# Mutating a nanobody against a nucleotidyl transferase domain protein

The target was a polymerase nucleotidyl transferase domain-containing protein from the Terrabacteria group.

Target sequence: MIKGITDKEYKIIKDILKNYDAKFFAYGSRVKGDFSELSDLDILVKSEKNIIPELKILFDTSYLPYVVNFTNYNSIDKNFYNLIKNDLIEI

Starting nanobody, numbered sequentially along the chain: QVQLQESGGGLVQAGGSLRLSCVASGRTLSGMTNVWFRQAPGKERKFVAAIRDDLIVYAESVKGRFTISRDNAKNTVHLQMNSLKPEDTAVYYCHSKVKLEPEDYWGKGTQVTVSS

Folding the sequences together gives this model.
Amino acid sequence: MIKGITDKEYKIIKDILKNYDAKFFAYGSRVKGDFSELSDLDILVKSEKNIIPELKILFDTSYLPYVVNFTNYNSIDKNFYNLIKNDLIEI
Amino acid sequence: QVQLQESGGGLVQAGGSLRLSCVASGRTLSGMTNVWFRQAPGKERKFVAAIRDDLIVYAESVKGRFTISRDNAKNTVHLQMNSLKPEDTAVYYCHSKVKLEPEDYWGKGTQVTVSS
Repeated sequence: MIKGITDKEYKIIKDILKNYDAKFFAYGSRVKGDFSELSDLDILVKSEKNIIPELKILFDTSYLPYVVNFTNYNSIDKNFYNLIKNDLIEI
Repeated sequence: QVQLQESGGGLVQAGGSLRLSCVASGRTLSGMTNVWFRQAPGKERKFVAAIRDDLIVYAESVKGRFTISRDNAKNTVHLQMNSLKPEDTAVYYCHSKVKLEPEDYWGKGTQVTVSS
């Protein structure tokens, strides 16, 4: 369960992500650990195309009240991935 | 209060070019994220291109054919569209926002129609 995401905010997130042939996973404080309402939302992106710059623009120009960060699965640090792999929540 | 007005749309044959402009009033576009979206009939609005300071991003479908730019002196964002294809036919919308600010701004759109 991704903490502190309203139904309206979740719809915004899904409406953006549905347009990409990719898989998306939440991690970080909203999944595991201490979160606040202003905590960033961390998203791991599994995609064959480099869609992160476009996603960052779309999320930064959305109505979401927090920063959304993206991590590319294809270039993620191996040690970092091992820390989060069992806590991922598919969006 | 920011107001955005698009212009430069029209009918063009495939392979042709159009230059869209989005003129802002009420606030400078510098420091904002300025985005072009497009919406074909019966489809959802899609990202085309964005500019924020030094950052420029294009949708894959327009990369190499479209160029976004901003003229700060005229408070205007442009979209140069070259090598136009029938699938580029849509209403093109200008959008401006500062991250985490509650307000965003939309133009009313300009129609681009590309005939084969």

Nothing here was measured: all structures were predicted, and every effect on binding was judged from the computed interface.

## 1. Arg52Leu + Asp104Gly

Arg52Leu + Asp104Gly was expected to hurt binding, so the starting design remained the incumbent. In that design, Arg52 in CDR2 formed a salt bridge with target Asp60, while Asp104 in CDR3 lay against target Tyr63 and hydrogen-bonded to it. Neither new side chain could supply those polar interactions, and the mutant could not be placed reliably on the target.

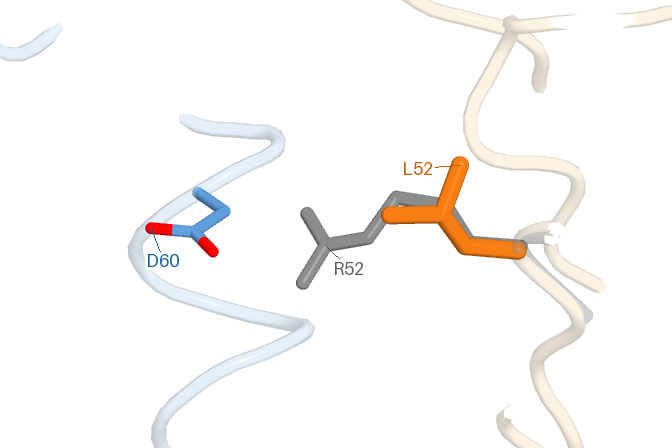
Arg52Leu overlaid on the incumbent's pose, with the old side chain gray, the new one orange and target Asp60 blue. Dashes in these pictures mark polar contacts in a single prediction; the discussion ignores those that don't recur across predictions.

## 2. Arg52Gln + Leu100Phe

With Arg52Gln + Leu100Phe, the modelled interaction got stronger, and this mutant became the incumbent. Gln52 traded the salt bridge for hydrogen bonds to target Lys56 and Asp60 and contact with Ile57. In CDR3, Leu100 had touched target Tyr66, whereas the larger phenylalanine also reached Pro65, plausibly a good partner for an aromatic face.

Binder Phe47 and Leu55 gained contacts with target Ile57 and Lys56, respectively, while Asp104 kept only its hydrogen bond to target Tyr63. Either mutation, or both, could have produced the gain.

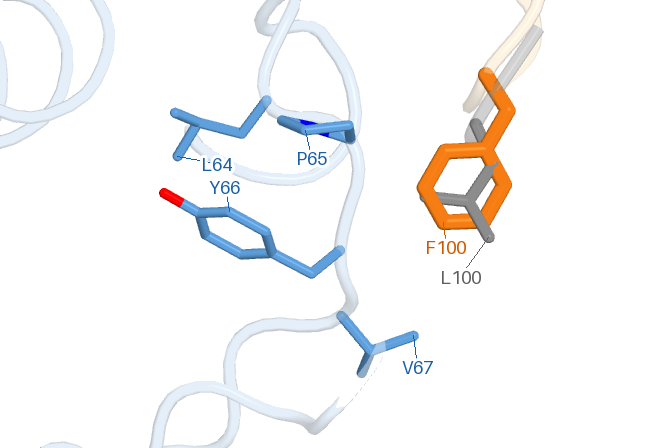
Leu100Phe beside target Leu64, Pro65, Tyr66 and Val67.

## 3. Tyr58Arg + Asp104Asn

Tyr58Arg + Asp104Asn was predicted to be severely damaging and was discarded. Tyr58 in CDR2 had only grazed target Glu54, and asparagine could in principle have kept Asp104's hydrogen bond to target Tyr63. No dependable complex emerged, and the old contacts did not explain so large a loss.

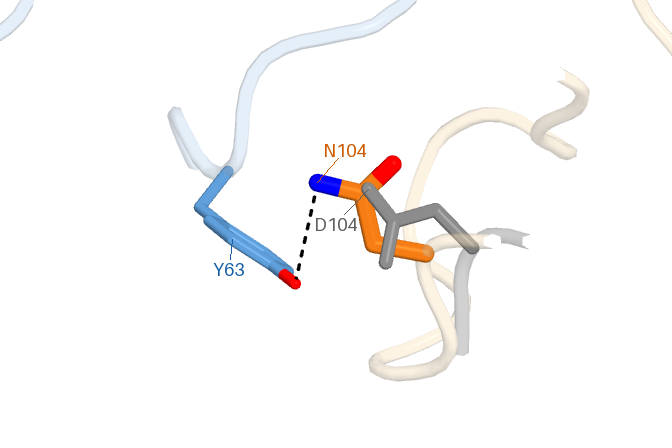
Asp104Asn beside target Tyr63.

## 4. Leu55Thr + Phe100Tyr

The modelled interaction became much weaker with Leu55Thr + Phe100Tyr, and the incumbent stood. Leu55 in CDR2 had rested on target Lys56, and Phe100 on target Pro65 and Tyr66. An added hydroxyl may have been awkward in the latter, largely nonpolar patch, but the mutant's placement was uncertain and neither mutation was tested alone.

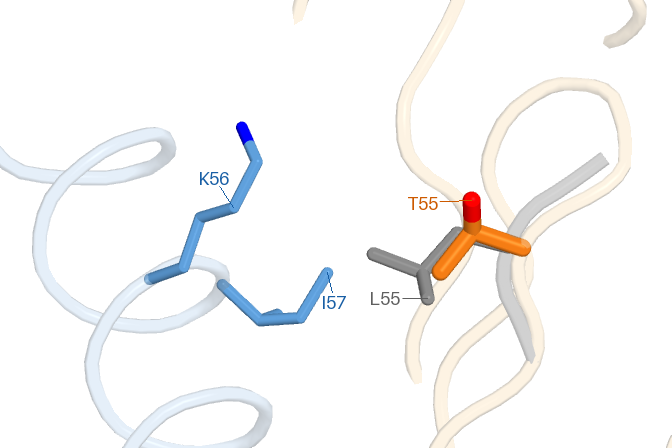
Leu55Thr overlaid on the incumbent's pose, with target Lys56 and Ile57.

## 5. Gln52Leu + Lys99Pro

Gln52Leu + Lys99Pro was predicted to be tolerated, without a gain that would displace the incumbent. Leu52 kept the contact with target Ile57 but gave up the hydrogen bonds, and Pro99 in CDR3 only brushed target Asp60, against which the lysine had packed.

The binder shifted: Leu55 picked up target Pro53 and Ile57, and Val57 reached target Leu58, while binder Thr33 and Phe37 lost their contacts. New nonpolar packing may have offset the losses.

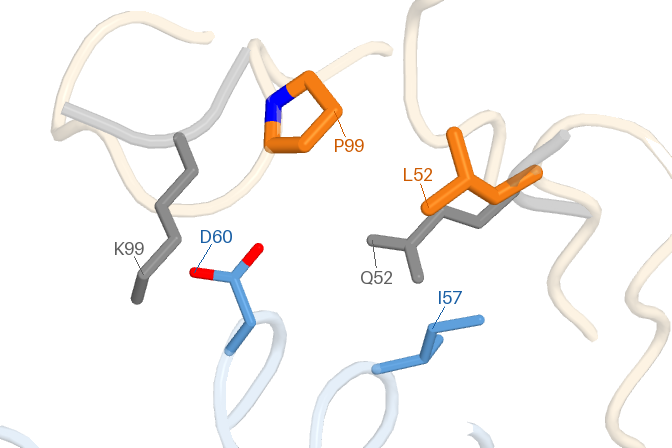
Gln52Leu + Lys99Pro near target Ile57 and Asp60, with the old binder overlaid on the new pose.

## 6. Asp104Glu

Asp104Glu was expected neither to help nor to hurt, and was not kept. The longer side chain lay against target Tyr63 instead of hydrogen-bonding to it, and the backbone of binder Pro102 formed a hydrogen bond to that tyrosine. The exchange appeared to be roughly even.

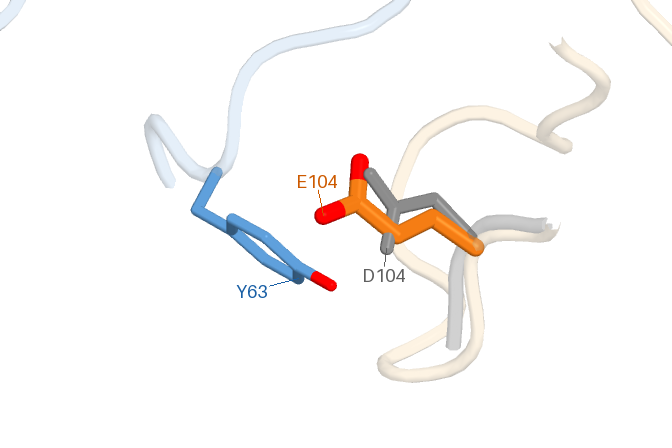
Asp104Glu beside target Tyr63.

## 7. Asp104His

Asp104His weakened the modelled interaction and was set aside. Histidine replaced the hydrogen bond to target Tyr63 with packing on Ser62 and Tyr63, and binder Trp106 bonded to the tyrosine instead. The cost may have arisen elsewhere: Gln52 lost its bond to target Asp60, binder Phe47 and Leu55 lost their recently gained contacts, and Lys99 came near the like charge of target Lys56.

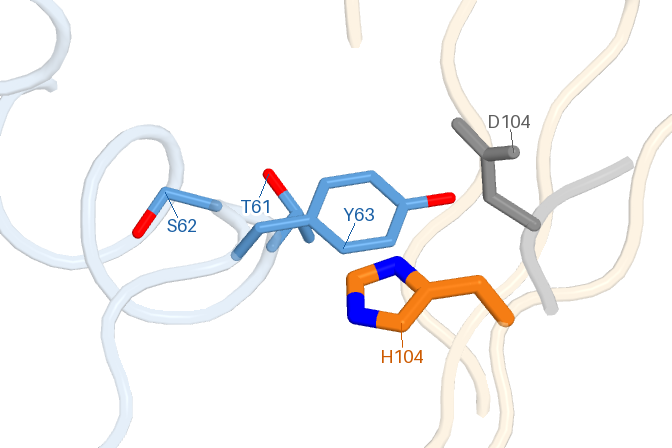
Asp104His beside target Thr61, Ser62 and Tyr63.

## 8. Val57Gln + Lys99Ser

Val57Gln + Lys99Ser was expected to hurt greatly, leaving the incumbent in place. Val57 in CDR2 had sat against Pro53, Glu54 and Ile57 on a target helix, and Lys99 against target Asp60. No reliable binding mode was found. A polar amide may have suited the valine's site poorly, or serine may have been too short to replace lysine.

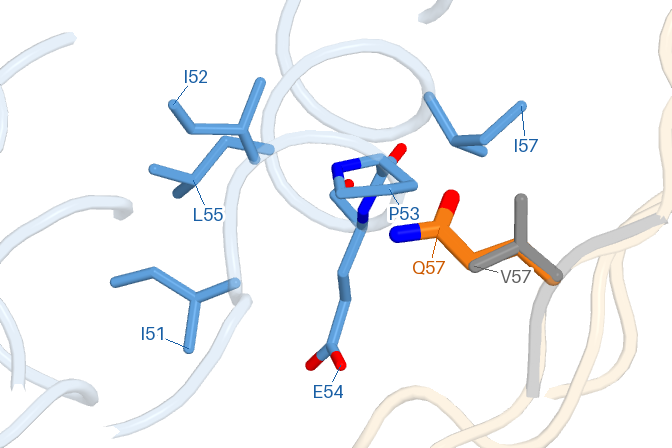
Val57Gln overlaid on the incumbent's pose, with target residues including Pro53, Glu54 and Ile57.

## 9. Lys99Val + Phe100Leu

For Lys99Val + Phe100Leu, the prediction was heavy damage, and neither mutation was retained. The pair shortened the side chain beside target Asp60 and removed the aromatic ring from target Pro65 and Tyr66. Lost CDR3 packing was a plausible cause, although the new complex was too uncertain to inspect.

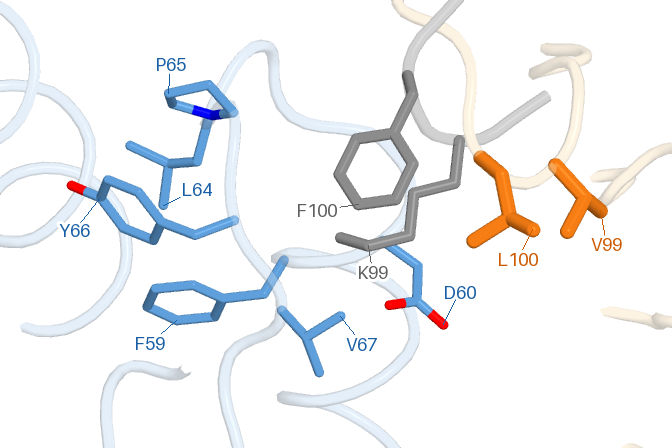
Lys99Val + Phe100Leu overlaid on the incumbent's pose, with target residues including Asp60, Pro65 and Tyr66.

## 10. Thr33Pro

Thr33Pro made the modelled interaction far weaker and was rejected. Thr33 in CDR1 had nestled against target Ile57 and Thr61, and the mutant had no well-defined position on the target. Proline restricts the backbone and lacks an amide hydrogen, so it may have distorted this part of the binding face.

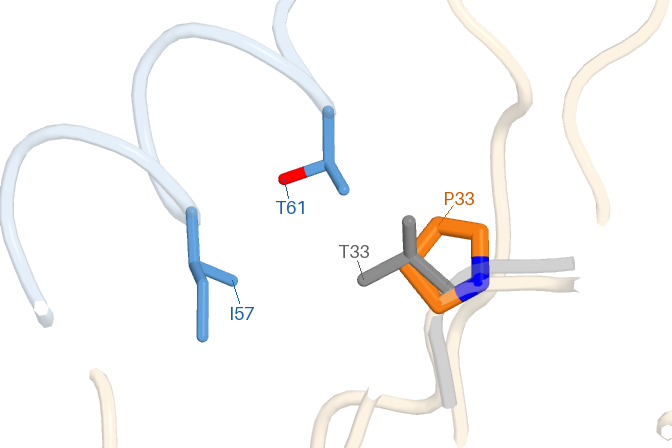
Thr33Pro beside target Ile57 and Thr61.

## 11. Leu55Glu

Leu55Glu was predicted to be advantageous and joined Gln52 and Phe100 in a new incumbent. Leucine had leaned on target Lys56, whereas glutamate made no persistent target contact, so direct contacts did not explain the gain. Loose attraction to that lysine, or better solvation, might have contributed.

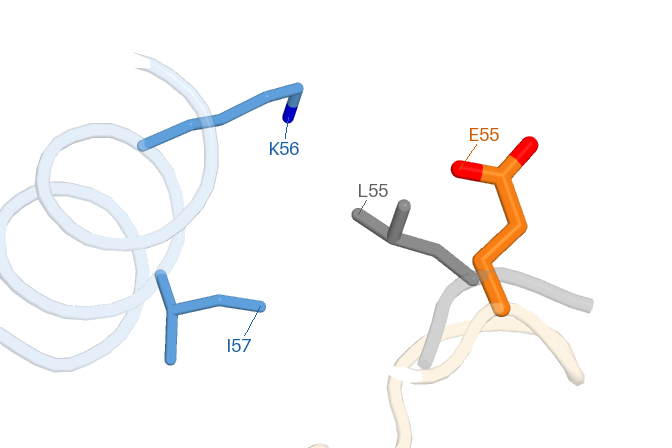
Leu55Glu with target Lys56 and Ile57.

## 12. Val35Arg + His95Tyr

Val35Arg + His95Tyr was expected to hurt badly and went no further. Val35 in CDR1 had lightly touched target Ile57 and Thr61, and His95 in CDR3 had packed against the same threonine. The larger replacements may have crowded the target helix, but there was no trustworthy arrangement in which to check this.

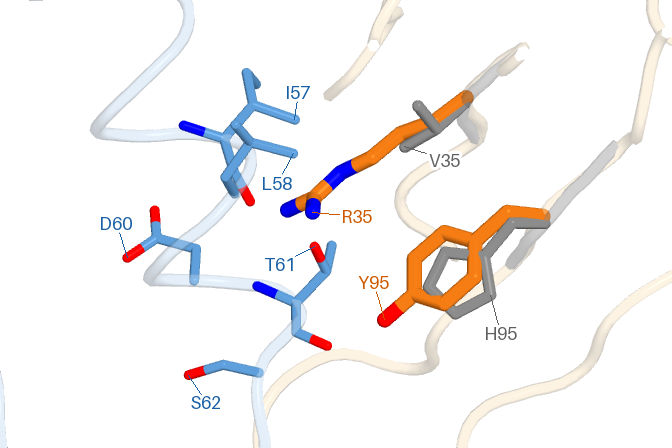
Val35Arg + His95Tyr overlaid on the incumbent's pose, with target residues including Ile57, Leu58 and Thr61.

## 13. Tyr58Arg + Lys97Phe

With Tyr58Arg + Lys97Phe, the modelled interaction weakened sharply, and the incumbent stayed. Lys97 in CDR3 had lain along target Thr61 and Tyr63, where a rigid ring might not fit. Both mutants carrying Tyr58Arg lacked a convincing placement, hinting that this binder tyrosine mattered structurally despite its marginal contact with target Glu54, though it was never mutated alone.

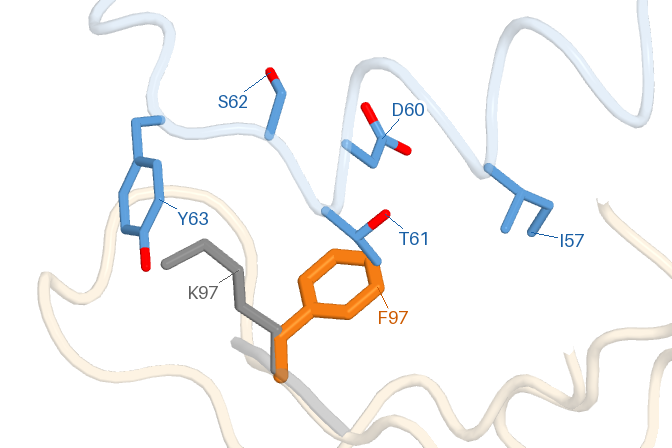
Lys97Phe overlaid on the incumbent's pose, with target residues including Thr61 and Tyr63.

## 14. Thr33Pro

Thr33Pro, now made alongside Glu55, was again predicted to be highly damaging and was dropped. This time the contacts could be read: proline kept target Thr61 but lost Ile57. Binder Phe47 also lost target Ile57, His95 left target Thr61, and Gln52 lost its bond to target Asp60. New hydrogen bonds from Lys99 to the target backbone at Phe59 and Leu64 apparently could not compensate.

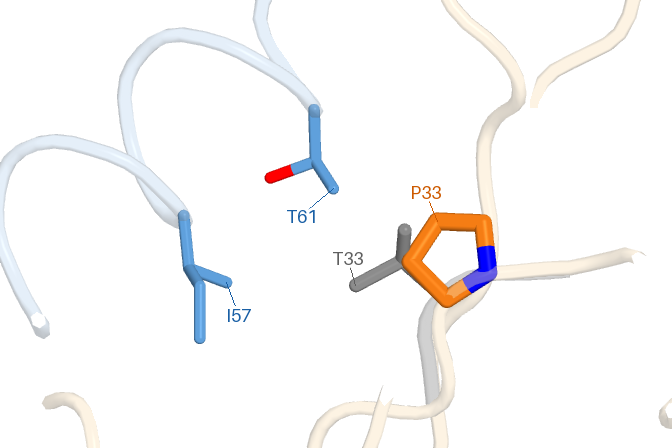
Thr33Pro with target Ile57 and Thr61.

## 15. Lys99Gln + Asp104Glu

Lys99Gln + Asp104Glu was expected to help, and both mutations entered the incumbent. Lys99 had by then been touching target Val67 and Asp60, forming a salt bridge with the latter. Gln99 stayed against Asp60 and hydrogen-bonded to it. Glu104 again lay on target Tyr63, with the binder's Pro102 backbone taking over the hydrogen bond.

Because Asp104Glu alone had been neutral in an earlier incumbent, the gain probably involved Gln99, by itself or in combination.

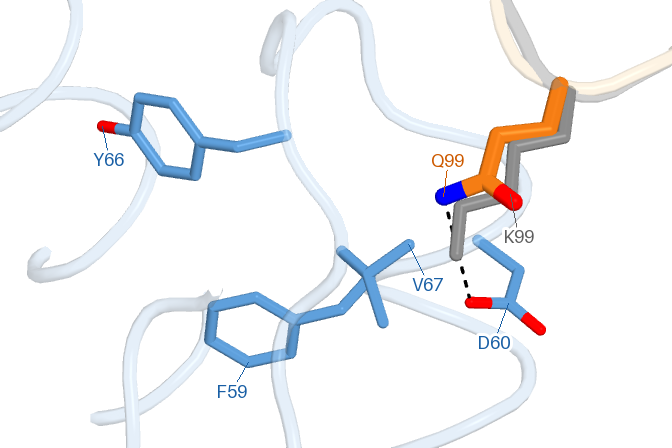
Lys99Gln beside target Phe59, Asp60, Tyr66 and Val67.

## 16. Val57Met + Glu104Ile

Val57Met + Glu104Ile left the modelled interaction much weaker and was not adopted. Methionine may have been too long for the valine's site on target Pro53, Glu54 and Ile57, or branched isoleucine may have fitted target Tyr63 less well than glutamate. The mutant's binding geometry remained unresolved.

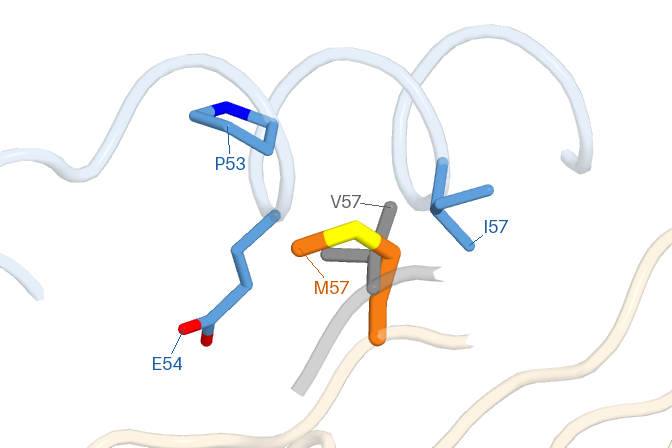
Val57Met beside target Pro53, Glu54 and Ile57.

## 17. Ala50Glu

Ala50Glu was predicted to be very damaging, so the incumbent was unchanged. The methyl group of Ala50 in CDR2 had rested on target Ile57. No credible complex was obtained with glutamate, probably because it brought both bulk and charge into a close hydrophobic contact.

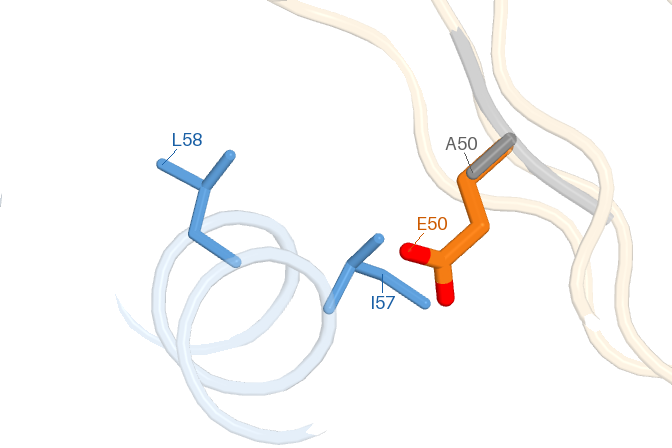
Ala50Glu overlaid on the incumbent's pose, with target Ile57 and Leu58.

## The final design and the target's preferences

The best design was mutant 15, carrying Arg52Gln + Leu55Glu + Lys99Gln + Leu100Phe + Asp104Glu. Its interface was predicted with confidence, and its modelled interaction was far stronger than that of the starting nanobody.

Final sequence: QVQLQESGGGLVQAGGSLRLSCVASGRTLSGMTNVWFRQAPGKERKFVAAIQDDEIVYAESVKGRFTISRDNAKNTVHLQMNSLKPEDTAVYYCHSKVQFEPEEYWGKGTQVTVSS

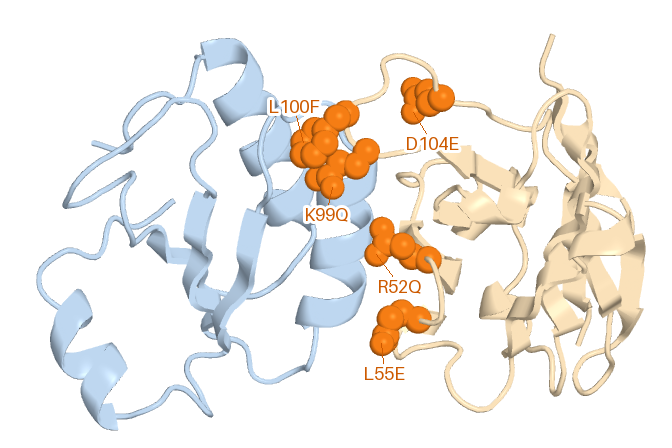
The final complex, with the target pale blue, the binder pale orange and the side chains that differ from the start as orange spheres.

The predictions favored close, largely nonpolar packing on the target helix from Pro53 to Thr61. The binder supplied it through compact Thr33, Ala50 and Val57 and the framework rings of Phe37 and Phe47. At target Asp60, neutral hydrogen-bonding glutamines at binder positions 52 and 99 served without a salt bridge. Binder position 55 did better with glutamate than leucine, despite making no steady contact.

On the adjoining target loop, the favored design placed Phe100 against target Pro65, Tyr66 and Val67. Target Tyr63 was held by the long side chains of binder Lys97 and Glu104 and a backbone hydrogen bond from Pro102, although aspartate did about as well at 104.

The clearest things to avoid in the binder were proline at 33, glutamate at 50 and, less severely, histidine at 104. Paired mutations also cautioned, less conclusively, against bulkier residues at 35, 57, 95 and 97, arginine at 58, and replacing Phe100.